Scientist: The target is human lysosomal thioesterase PPT2: SYKPVIVVHGLFDSSYSFRHLLEYINETHPGTVVTVLDLFDGRESLRPLWEQVQGFREAVVPIMAKAPQGVHLICYSQGGLVCRALLSVMDDHNVDSFISLSSPQMGQYGDTDYLKWLFPTSMRSNLYRICYSPWGQEFSICNYWHDPHHDDLYLNASSFLALINGERDHPNATVWRKNFLRVGHLVLIGGPDDGVITPWQSSFFGFYDANETVLEMEEQLVYLRDSFGLKTLLARGAIVRCPMAGISHTAWHSNRTLYETCIEPWLS

The starting antibody Fv, numbered sequentially along each chain, is: VH: QVQLVQSGAEVKKPGSSVKVSCKASGGTFSNYAISWVRQAPGQGLEYLGYIIPEYGTAHYNEKFKGRVTITADKSTSTAYMELSSLRSEDTAVYYCARGSKWFDSTPYYMDVWGQGTMVTVSS VL: DVVMTQSPLSLPVTLGQPASISCRSSQSLVHSDGNTYLYWFQQRPGQSPRRLIYKVSNRDSGVPDRFSGSGSGTDFTLKISRVEAEDVGVYYCMQGTYWPPTFGQGTKLEIK

Folding the sequences together gives this model.
Amino acid sequence: SYKPVIVVHGLFDSSYSFRHLLEYINETHPGTVVTVLDLFDGRESLRPLWEQVQGFREAVVPIMAKAPQGVHLICYSQGGLVCRALLSVMDDHNVDSFISLSSPQMGQYGDTDYLKWLFPTSMRSNLYRICYSPWGQEFSICNYWHDPHHDDLYLNASSFLALINGERDHPNATVWRKNFLRVGHLVLIGGPDDGVITPWQSSFFGFYDANETVLEMEEQLVYLRDSFGLKTLLARGAIVRCPMAGISHTAWHSNRTLYETCIEPWLS
Amino acid sequence: QVQLVQSGAEVKKPGSSVKVSCKASGGTFSNYAISWVRQAPGQGLEYLGYIIPEYGTAHYNEKFKGRVTITADKSTSTAYMELSSLRSEDTAVYYCARGSKWFDSTPYYMDVWGQGTMVTVSS
Amino acid sequence: DVVMTQSPLSLPVTLGQPASISCRSSQSLVHSDGNTYLYWFQQRPGQSPRRLIYKVSNRDSGVPDRFSGSGSGTDFTLKISRVEAEDVGVYYCMQGTYWPPTFGQGTKLEIK
Repeated sequence: SYKPVIVVHGLFDSSYSFRHLLEYINETHPGTVVTVLDLFDGRESLRPLWEQVQGFREAVVPIMAKAPQGVHLICYSQGGLVCRALLSVMDDHNVDSFISLSSPQMGQYGDTDYLKWLFPTSMRSNLYRICYSPWGQEFSICNYWHDPHHDDLYLNASSFLALINGERDHPNATVWRKNFLRVGHLVLIGGPDDGVITPWQSSFFGFYDANETVLEMEEQLVYLRDSFGLKTLLARGAIVRCPMAGISHTAWHSNRTLYETCIEPWLS
Repeated sequence: QVQLVQSGAEVKKPGSSVKVSCKASGGTFSNYAISWVRQAPGQGLEYLGYIIPEYGTAHYNEKFKGRVTITADKSTSTAYMELSSLRSEDTAVYYCARGSKWFDSTPYYMDVWGQGTMVTVSS
Repeated sequence: DVVMTQSPLSLPVTLGQPASISCRSSQSLVHSDGNTYLYWFQQRPGQSPRRLIYKVSNRDSGVPDRFSGSGSGTDFTLKISRVEAEDVGVYYCMQGTYWPPTFGQGTKLEIK
């Protein structure tokens, strides 16, 4: 039988968004128990990410307890950051495959449709004024906002991303790294036509330097210092990169080719 | 200077399949997207799909999904396009083309083209 | 799929005179990253396509400066300032902003 699958949704999202993904899993892995977590739906997805991590932790504990052989996580968009933090704070997780479905793992720096909806007059070059304040850090979007032109403010103000990346000192950093390294595989999925994640390479732990040139994962300080275990995972052969062009942000969980190529092989 | 050299012309019967090869020389291969495009006689260009050989990830134009398979062999720097259930309408010149590196941009840059492979489907 | 419409489809030109080829898309080709992935290809008789212009206006290495591309949004133009004999062939625009990439019908350039 197949390991249970836990699905964590993204910003302004809900469990309904994954109906096609559920169909694909049922077709290829019949009998798989799939739980799409129905927490922090819609506007609740704007709550601070640490609050979301705590809520999702409480929801996954009984599921993991019933599956001593392990579980898989499929985590979409903002949900991928929730899941990565979850894997860091749980010293007893039993996740085999962590499937990160177009998630802003190194942060976000873009005027996207959902940012324009929230902040109609805001531009990416000015959002740091809001996000790098205590008030801004009460919103999930700001928890992973990463302005490459105000890195000192990011490092001081980020209550979430700079911590889980090990970019700012934290007493739990060593334990978080140890816990994250318990994962069997890290599956990174994304592509250049996403349209929301900016830069799209953030889904592969790439990000802008100060000149807005995208540096790959292996060029990032957090990789080079192995701050939360990326270098170790890559050396083990545990990082799977599955880029696919031609898929928009809302289509990652409803594209059969993407599922068959990038997700299906990891749902043992 | 990278060159793409394709396999020779083929004559096929309806209902059969064809596999066209595209070998890269004089440059890097595996982390570039390799696209396939066809051109029926006297007609325009039609995009079939691509592969990123490093990861084996391929994406197909829906018009051809189910009949086209694009693969790659990193050890020989060769990409392959196989088209099954051939019909007379599949008579065309089939081109491979090299796109951008997967990490830099969309794969559709097609800056280097192979010489083309004529596939004729006749009964 | 994004429809790419070229005009004219046939373009007879006197040597040394300018030529202009229009390409219109069914929707804006501005990608979310701010770039516009509009390309021009030349196919000389009996040859493979050759990329001339990428991202609207950038000439490839080795392309003569008599070729220029312009346009934005949905409307794009390839211009040849002085047509030479070797310019005979078919010219295609292509969009790479939306999956799948799509080509215009082609414009056959001929010398009168």

Colleague: All structures and binding outcomes here are computed predictions, not measurements.

Scientist: With H: and L: marking the antibody's heavy and light chains, and target residues unprefixed, can I order L:H31R+L:T97S without worrying about losing binding?

Colleague: No, predicted binding drops sharply. In CDR-L1, L:H31 hydrogen-bonds to D193 and the P192 backbone. Arginine keeps only the backbone bond, despite a charge that could suit D193. The CDR-L3 swap loses a faint touch on D193, and the whole pose shifts. Neither swap can be blamed alone, and the starting design remains the current lead.

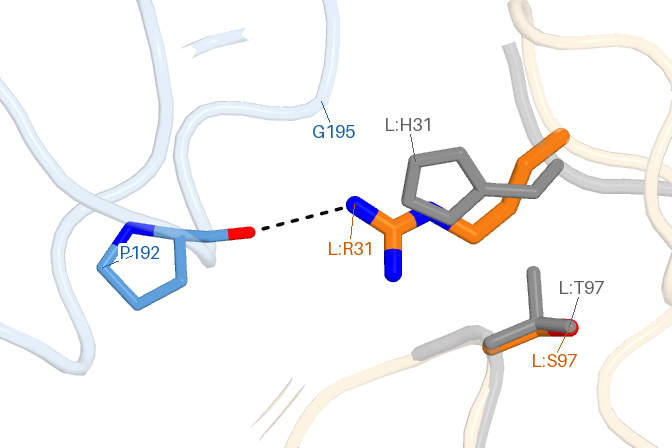
L:H31R+L:T97S near P192 and G195, with the old binder laid onto the new pose, old side chains gray, new ones orange and target residues blue. Only one of the repeated predictions is pictured each time, with dashes for its possible hydrogen bonds; a bond that most other predictions lack is treated as absent in the text.

Scientist: Should H:N31S+H:H59N go into the affinity-maturation round?

Colleague: No, it probably weakens modelled binding. Neither H:N31 nor its replacement steadily touches PPT2. In CDR-H2, H:N59 preserves histidine's hydrogen bond to the A245 backbone but gives up its packing against M244 and G246. L:H31 also loses its bond to D193. The smaller side chain may fit less snugly here.

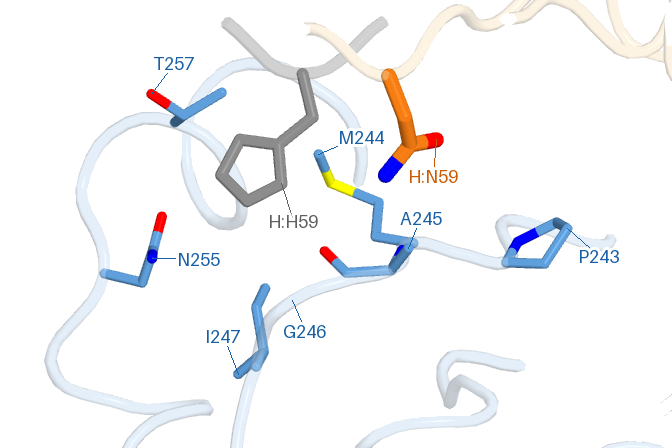
H:H59N beside target residues M244, A245 and G246.

Scientist: What's the binding verdict on H:H59M?

Colleague: Unfavorable: weaker predicted binding. Methionine lies against G246 and I247, but the hydrogen bond to A245 disappears. Since this is a lone swap, it suggests that the backbone of this target loop prefers a polar partner to a purely greasy one.

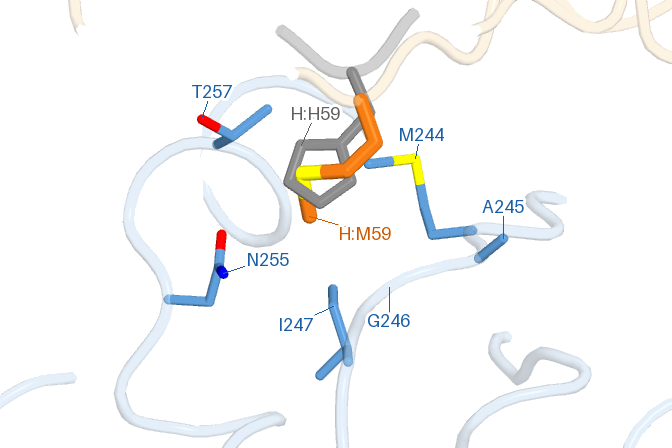
H:H59M with target residues A245, G246 and I247.

Scientist: Is H:T57I+H:H59N an upgrade?

Colleague: No, a large predicted downgrade. H:T57, in CDR-H2, hydrogen-bonds to the P243 backbone and nestles against C242 and T261. Isoleucine adds bulk and lacks threonine's hydroxyl. The mutant has no reliable docked arrangement, so its contacts can't be described.

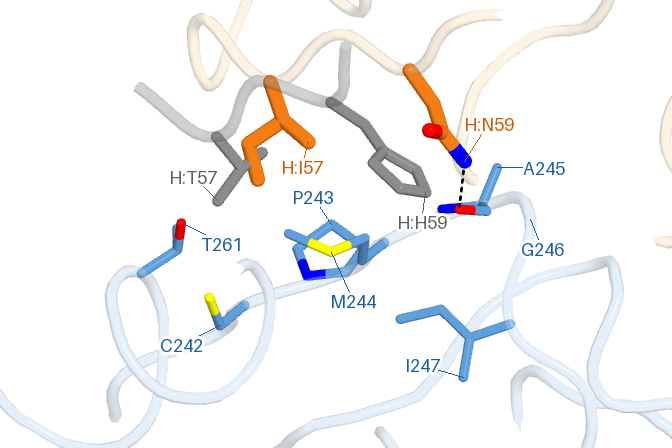
H:T57I+H:H59N near target residues C242, P243, A245 and T261.

Scientist: Is H:T57V+H:H59N harmful or helpful?

Colleague: Very harmful, according to the prediction, and again the placement is uncertain. Valine is nearly threonine's shape, with a methyl replacing the hydroxyl. Both H:T57 mutants fare much worse than the earlier one carrying H:H59N, so I infer that the hydroxyl matters against this target strand.

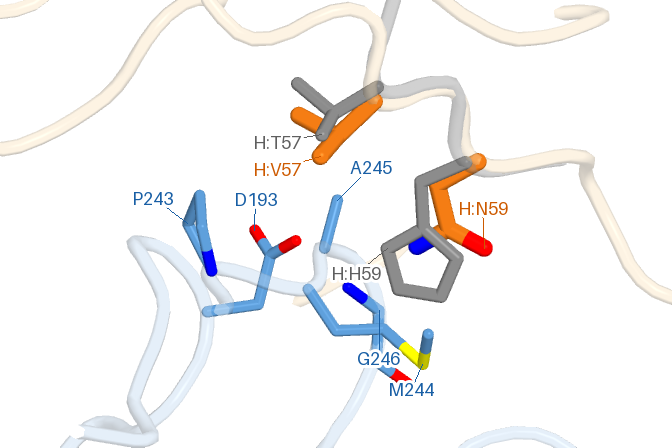
H:T57V+H:H59N near P243, M244 and A245, with the old binder laid onto the new pose.

Scientist: Can I order H:A33Y without risking binding?

Colleague: Yes, binding is expected to improve. Alanine at this CDR-H1 position makes no lasting contact, whereas tyrosine reaches A245, plausibly filling spare room with its ring. Elsewhere, L:S32 gains a hydrogen bond to the G195 backbone, while L:H31 loses its bond to D193. This mutant becomes the current lead.

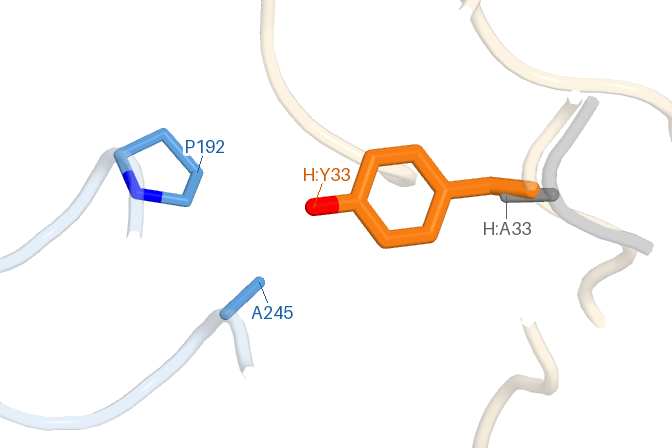
H:A33Y with target residues P192 and A245.

Scientist: Should H:Y33A+H:H59N+H:T106L go into the maturation round?

Colleague: No, it seems to undermine predicted binding badly. Returning to alanine removes the ring from A245, and H:N59 keeps the backbone bond without histidine's packing. In CDR-H3, leucine rests against P192 just as threonine does. Those contacts don't fully explain so large a drop.

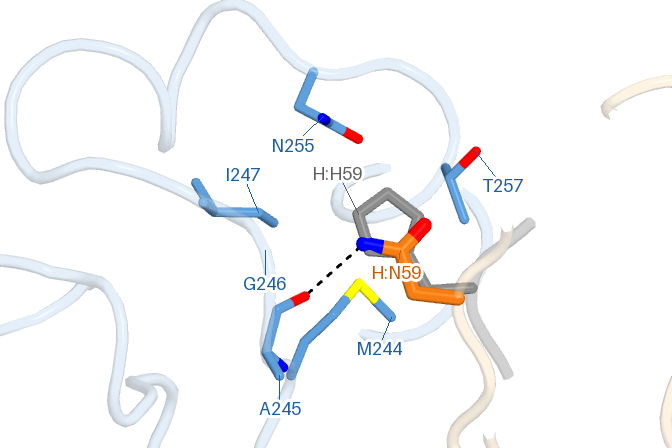
H:H59N alongside target residues M244, A245, G246 and I247.

Scientist: What's the verdict on H:Y33A+H:H59N+H:F103Y?

Colleague: Unfavorable: much weaker computed binding. The first two swaps cost the same contacts as before. H:F103, in CDR-H3, sits against Q201, V214, L215 and E216. Tyrosine retains the bond from its own backbone to Q201, but its ring contacts only E216. An added hydroxyl may suit that partly hydrophobic patch poorly, though its effect isn't isolated.

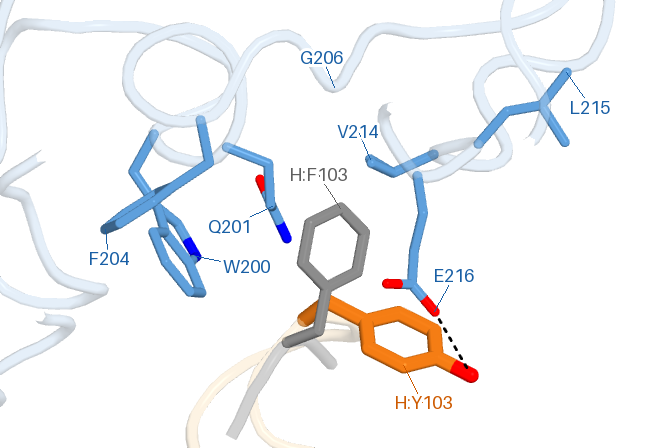
H:F103Y among target residues Q201, V214, L215 and E216.

Scientist: Is H:Y33A+H:H59S an upgrade?

Colleague: No, a predicted downgrade. Serine touches A245 and still bonds to its backbone, but lacks histidine's contact with M244 and G246. The H:Y33 ring is gone too, as is the hydrogen bond from H:Y50 to A245. The reversion alone could account for the decline, so serine's share is unclear.

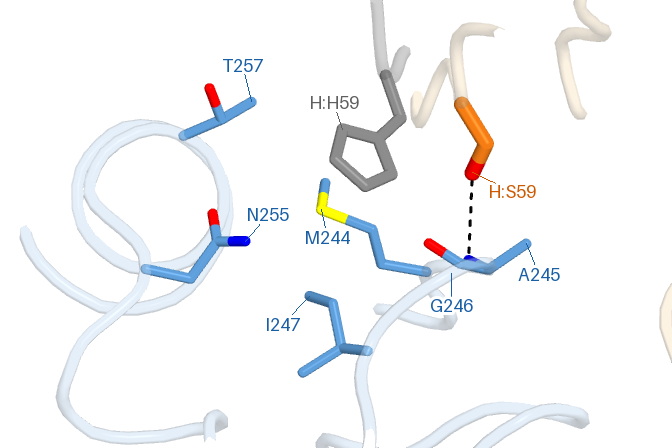
H:H59S beside target residues M244, A245 and G246.

Scientist: Is H:Y33A+H:H59N+H:F103L harmful or helpful?

Colleague: Harmful, with a large predicted loss. Beyond the familiar costs of the first two swaps, leucine leaves V214, L215 and E216 for the helix residues W200 and F204, although its backbone still bonds to Q201. H:D104 also ends up near E216, where like charges may repel. Phenylalanine's flat ring may seat this loop better, but the accompanying swaps cloud that inference.

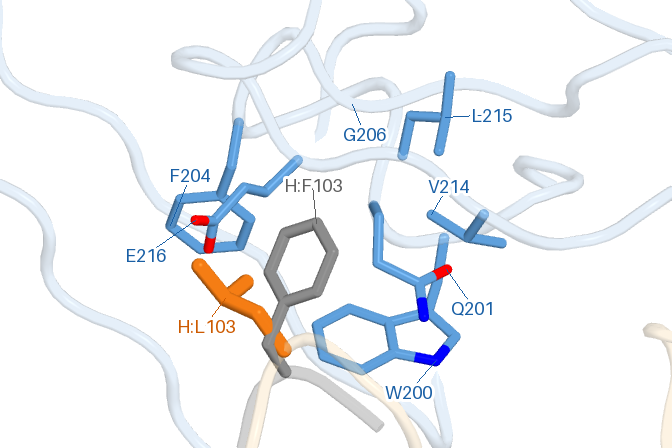
H:F103L with target residues W200, F204, V214 and E216.

Scientist: Can I order H:H59N+L:H31R+L:S32Y+L:Y98R without worrying about binding?

Colleague: Yes, predicted binding improves slightly. L:H31 only grazes P192 and D193 in the current lead, whereas arginine bonds to the P192 backbone and forms a salt bridge with D193. L:S32 contacts just G195. Tyrosine gives up the hydrogen bond there but spreads across G195, V196 and T198 and bonds to the I197 backbone. In CDR-L3, L:R98 brushes D193, where tyrosine has no stable contact, and H:N59 keeps the A245 bond.

The salt bridge is absent from the earlier L:H31R mutant, so arginine's value probably depends on its surroundings. The swaps share the credit, and all join H:A33Y in the current lead.

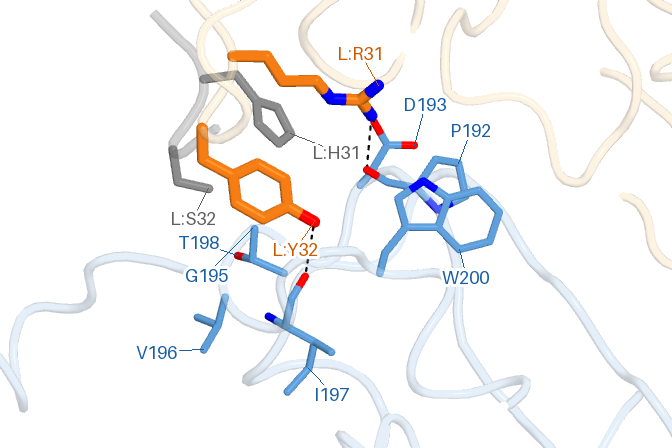
L:S32Y+L:H31R along target residues P192, D193 and G195 through T198.

Scientist: Should H:Y50I+H:G56S go into the affinity-maturation round?

Colleague: Yes, it seems to boost modelled binding. Both swaps are in CDR-H2. Isoleucine stays against A245 without tyrosine's hydrogen bond, and serine just skims T261, where glycine has no consistent contact. H:P107 gains contact with P192, while H:Y33 and H:Y108 lose theirs with A245. A smaller side chain at H:50 might let the loops settle differently, but the contacts don't clearly explain the gain. Both swaps enter the current lead.

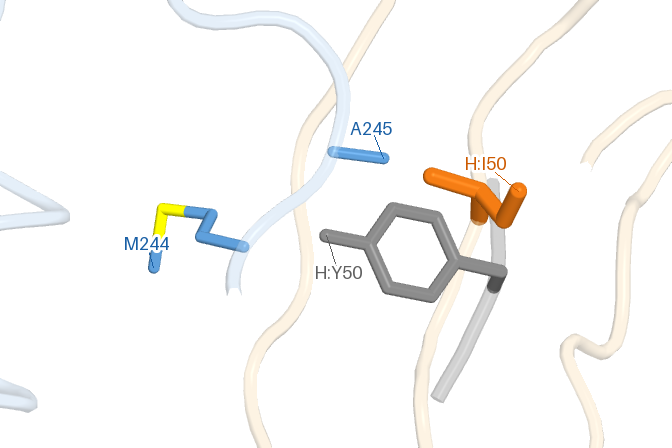
H:Y50I next to target residues M244 and A245.

Scientist: What's the binding verdict on H:I52W?

Colleague: Unfavorable: binding is predicted to weaken. H:I52, in CDR-H2, touches only P243, while tryptophan also reaches P192, M244 and A245. However, H:P107 loses its packing against P192, and H:Y108 against D193. The bulky ring may crowd CDR-H3, gaining contacts at its neighbors' expense.

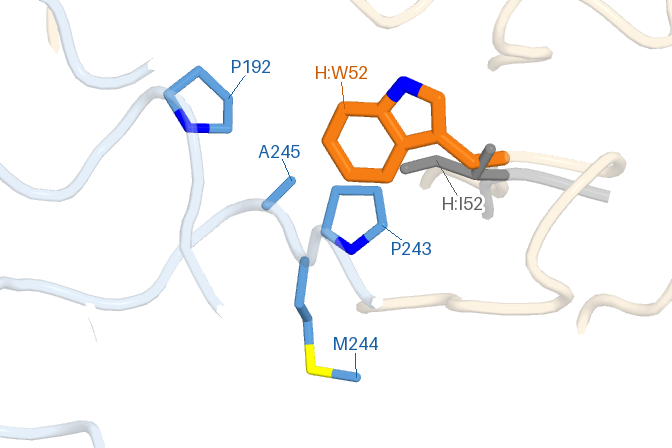
H:I52W among target residues P192, P243, M244 and A245.

Scientist: Is H:N59M+H:S105V an upgrade?

Colleague: No, a downgrade in computed binding. In the current lead, H:N59 hydrogen-bonds to the backbones of A245 and G246. Methionine trades that for packing against M244, A245, I247 and T257. In CDR-H3, H:S105 bonds to W200 and Q201, whereas valine bonds only to W200, through its own backbone. The L:R31 salt bridge also disappears. Lost polar contacts are a plausible cause, echoing H:H59M, though either swap could contribute.

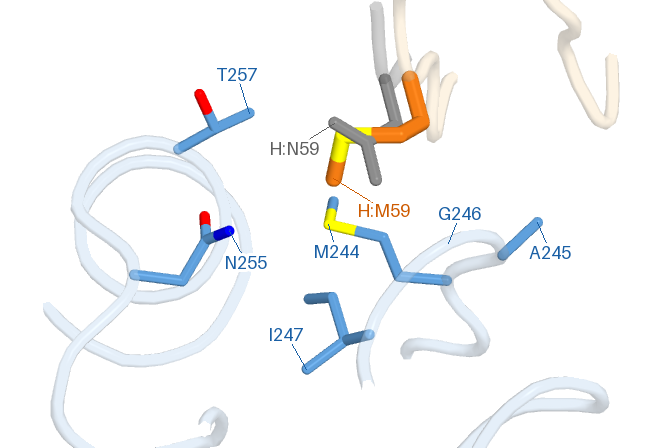
H:N59M with target residues M244, A245, I247 and T257.

Scientist: Which design comes out best overall?

Colleague: The one carrying H:A33Y+H:Y50I+H:G56S+H:H59N+L:H31R+L:S32Y+L:Y98R. Its interface is confidently modelled, and its predicted binding is far better than the starting design's.

Its sequence is: VH: QVQLVQSGAEVKKPGSSVKVSCKASGGTFSNYYISWVRQAPGQGLEYLGIIIPEYSTANYNEKFKGRVTITADKSTSTAYMELSSLRSEDTAVYYCARGSKWFDSTPYYMDVWGQGTMVTVSS VL: DVVMTQSPLSLPVTLGQPASISCRSSQSLVRYDGNTYLYWFQQRPGQSPRRLIYKVSNRDSGVPDRFSGSGSGTDFTLKISRVEAEDVGVYYCMQGTRWPPTFGQGTKLEIK

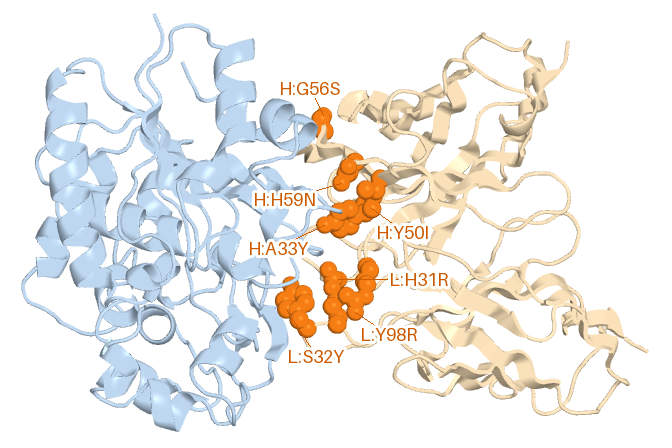
The whole final complex, with the target pale blue, the binder pale orange and side chains that differ from the start as orange spheres.

Scientist: So what does PPT2 want from a binder?

Colleague: Along R241 to G246, the predictions favor polar side chains that bond to the target's backbone: threonine at H:57, and histidine or, in the final combination, asparagine at H:59. Around them sit H:Y55 and compact hydrophobic residues at H:50 and H:52. Tyrosine at H:33 helps when introduced, though its A245 contact doesn't persist.

In CDR-H3, they favor aromatic packing, with H:W102 against W200 and F204 and H:F103 against V214 to E216, supported by hydrogen bonds from H:S105 and H:Y108. For the P192 to T198 loop, they favor a positive charge at L:31 together with tyrosine at L:32.

They argue against methionine at H:59 and tryptophan at H:52 and, from combined swaps only, against removing the hydroxyl at H:57 or H:105 or replacing H:F103 with tyrosine or leucine. Extra packing seems a poor trade when it costs backbone hydrogen bonds or a neighboring loop's contacts.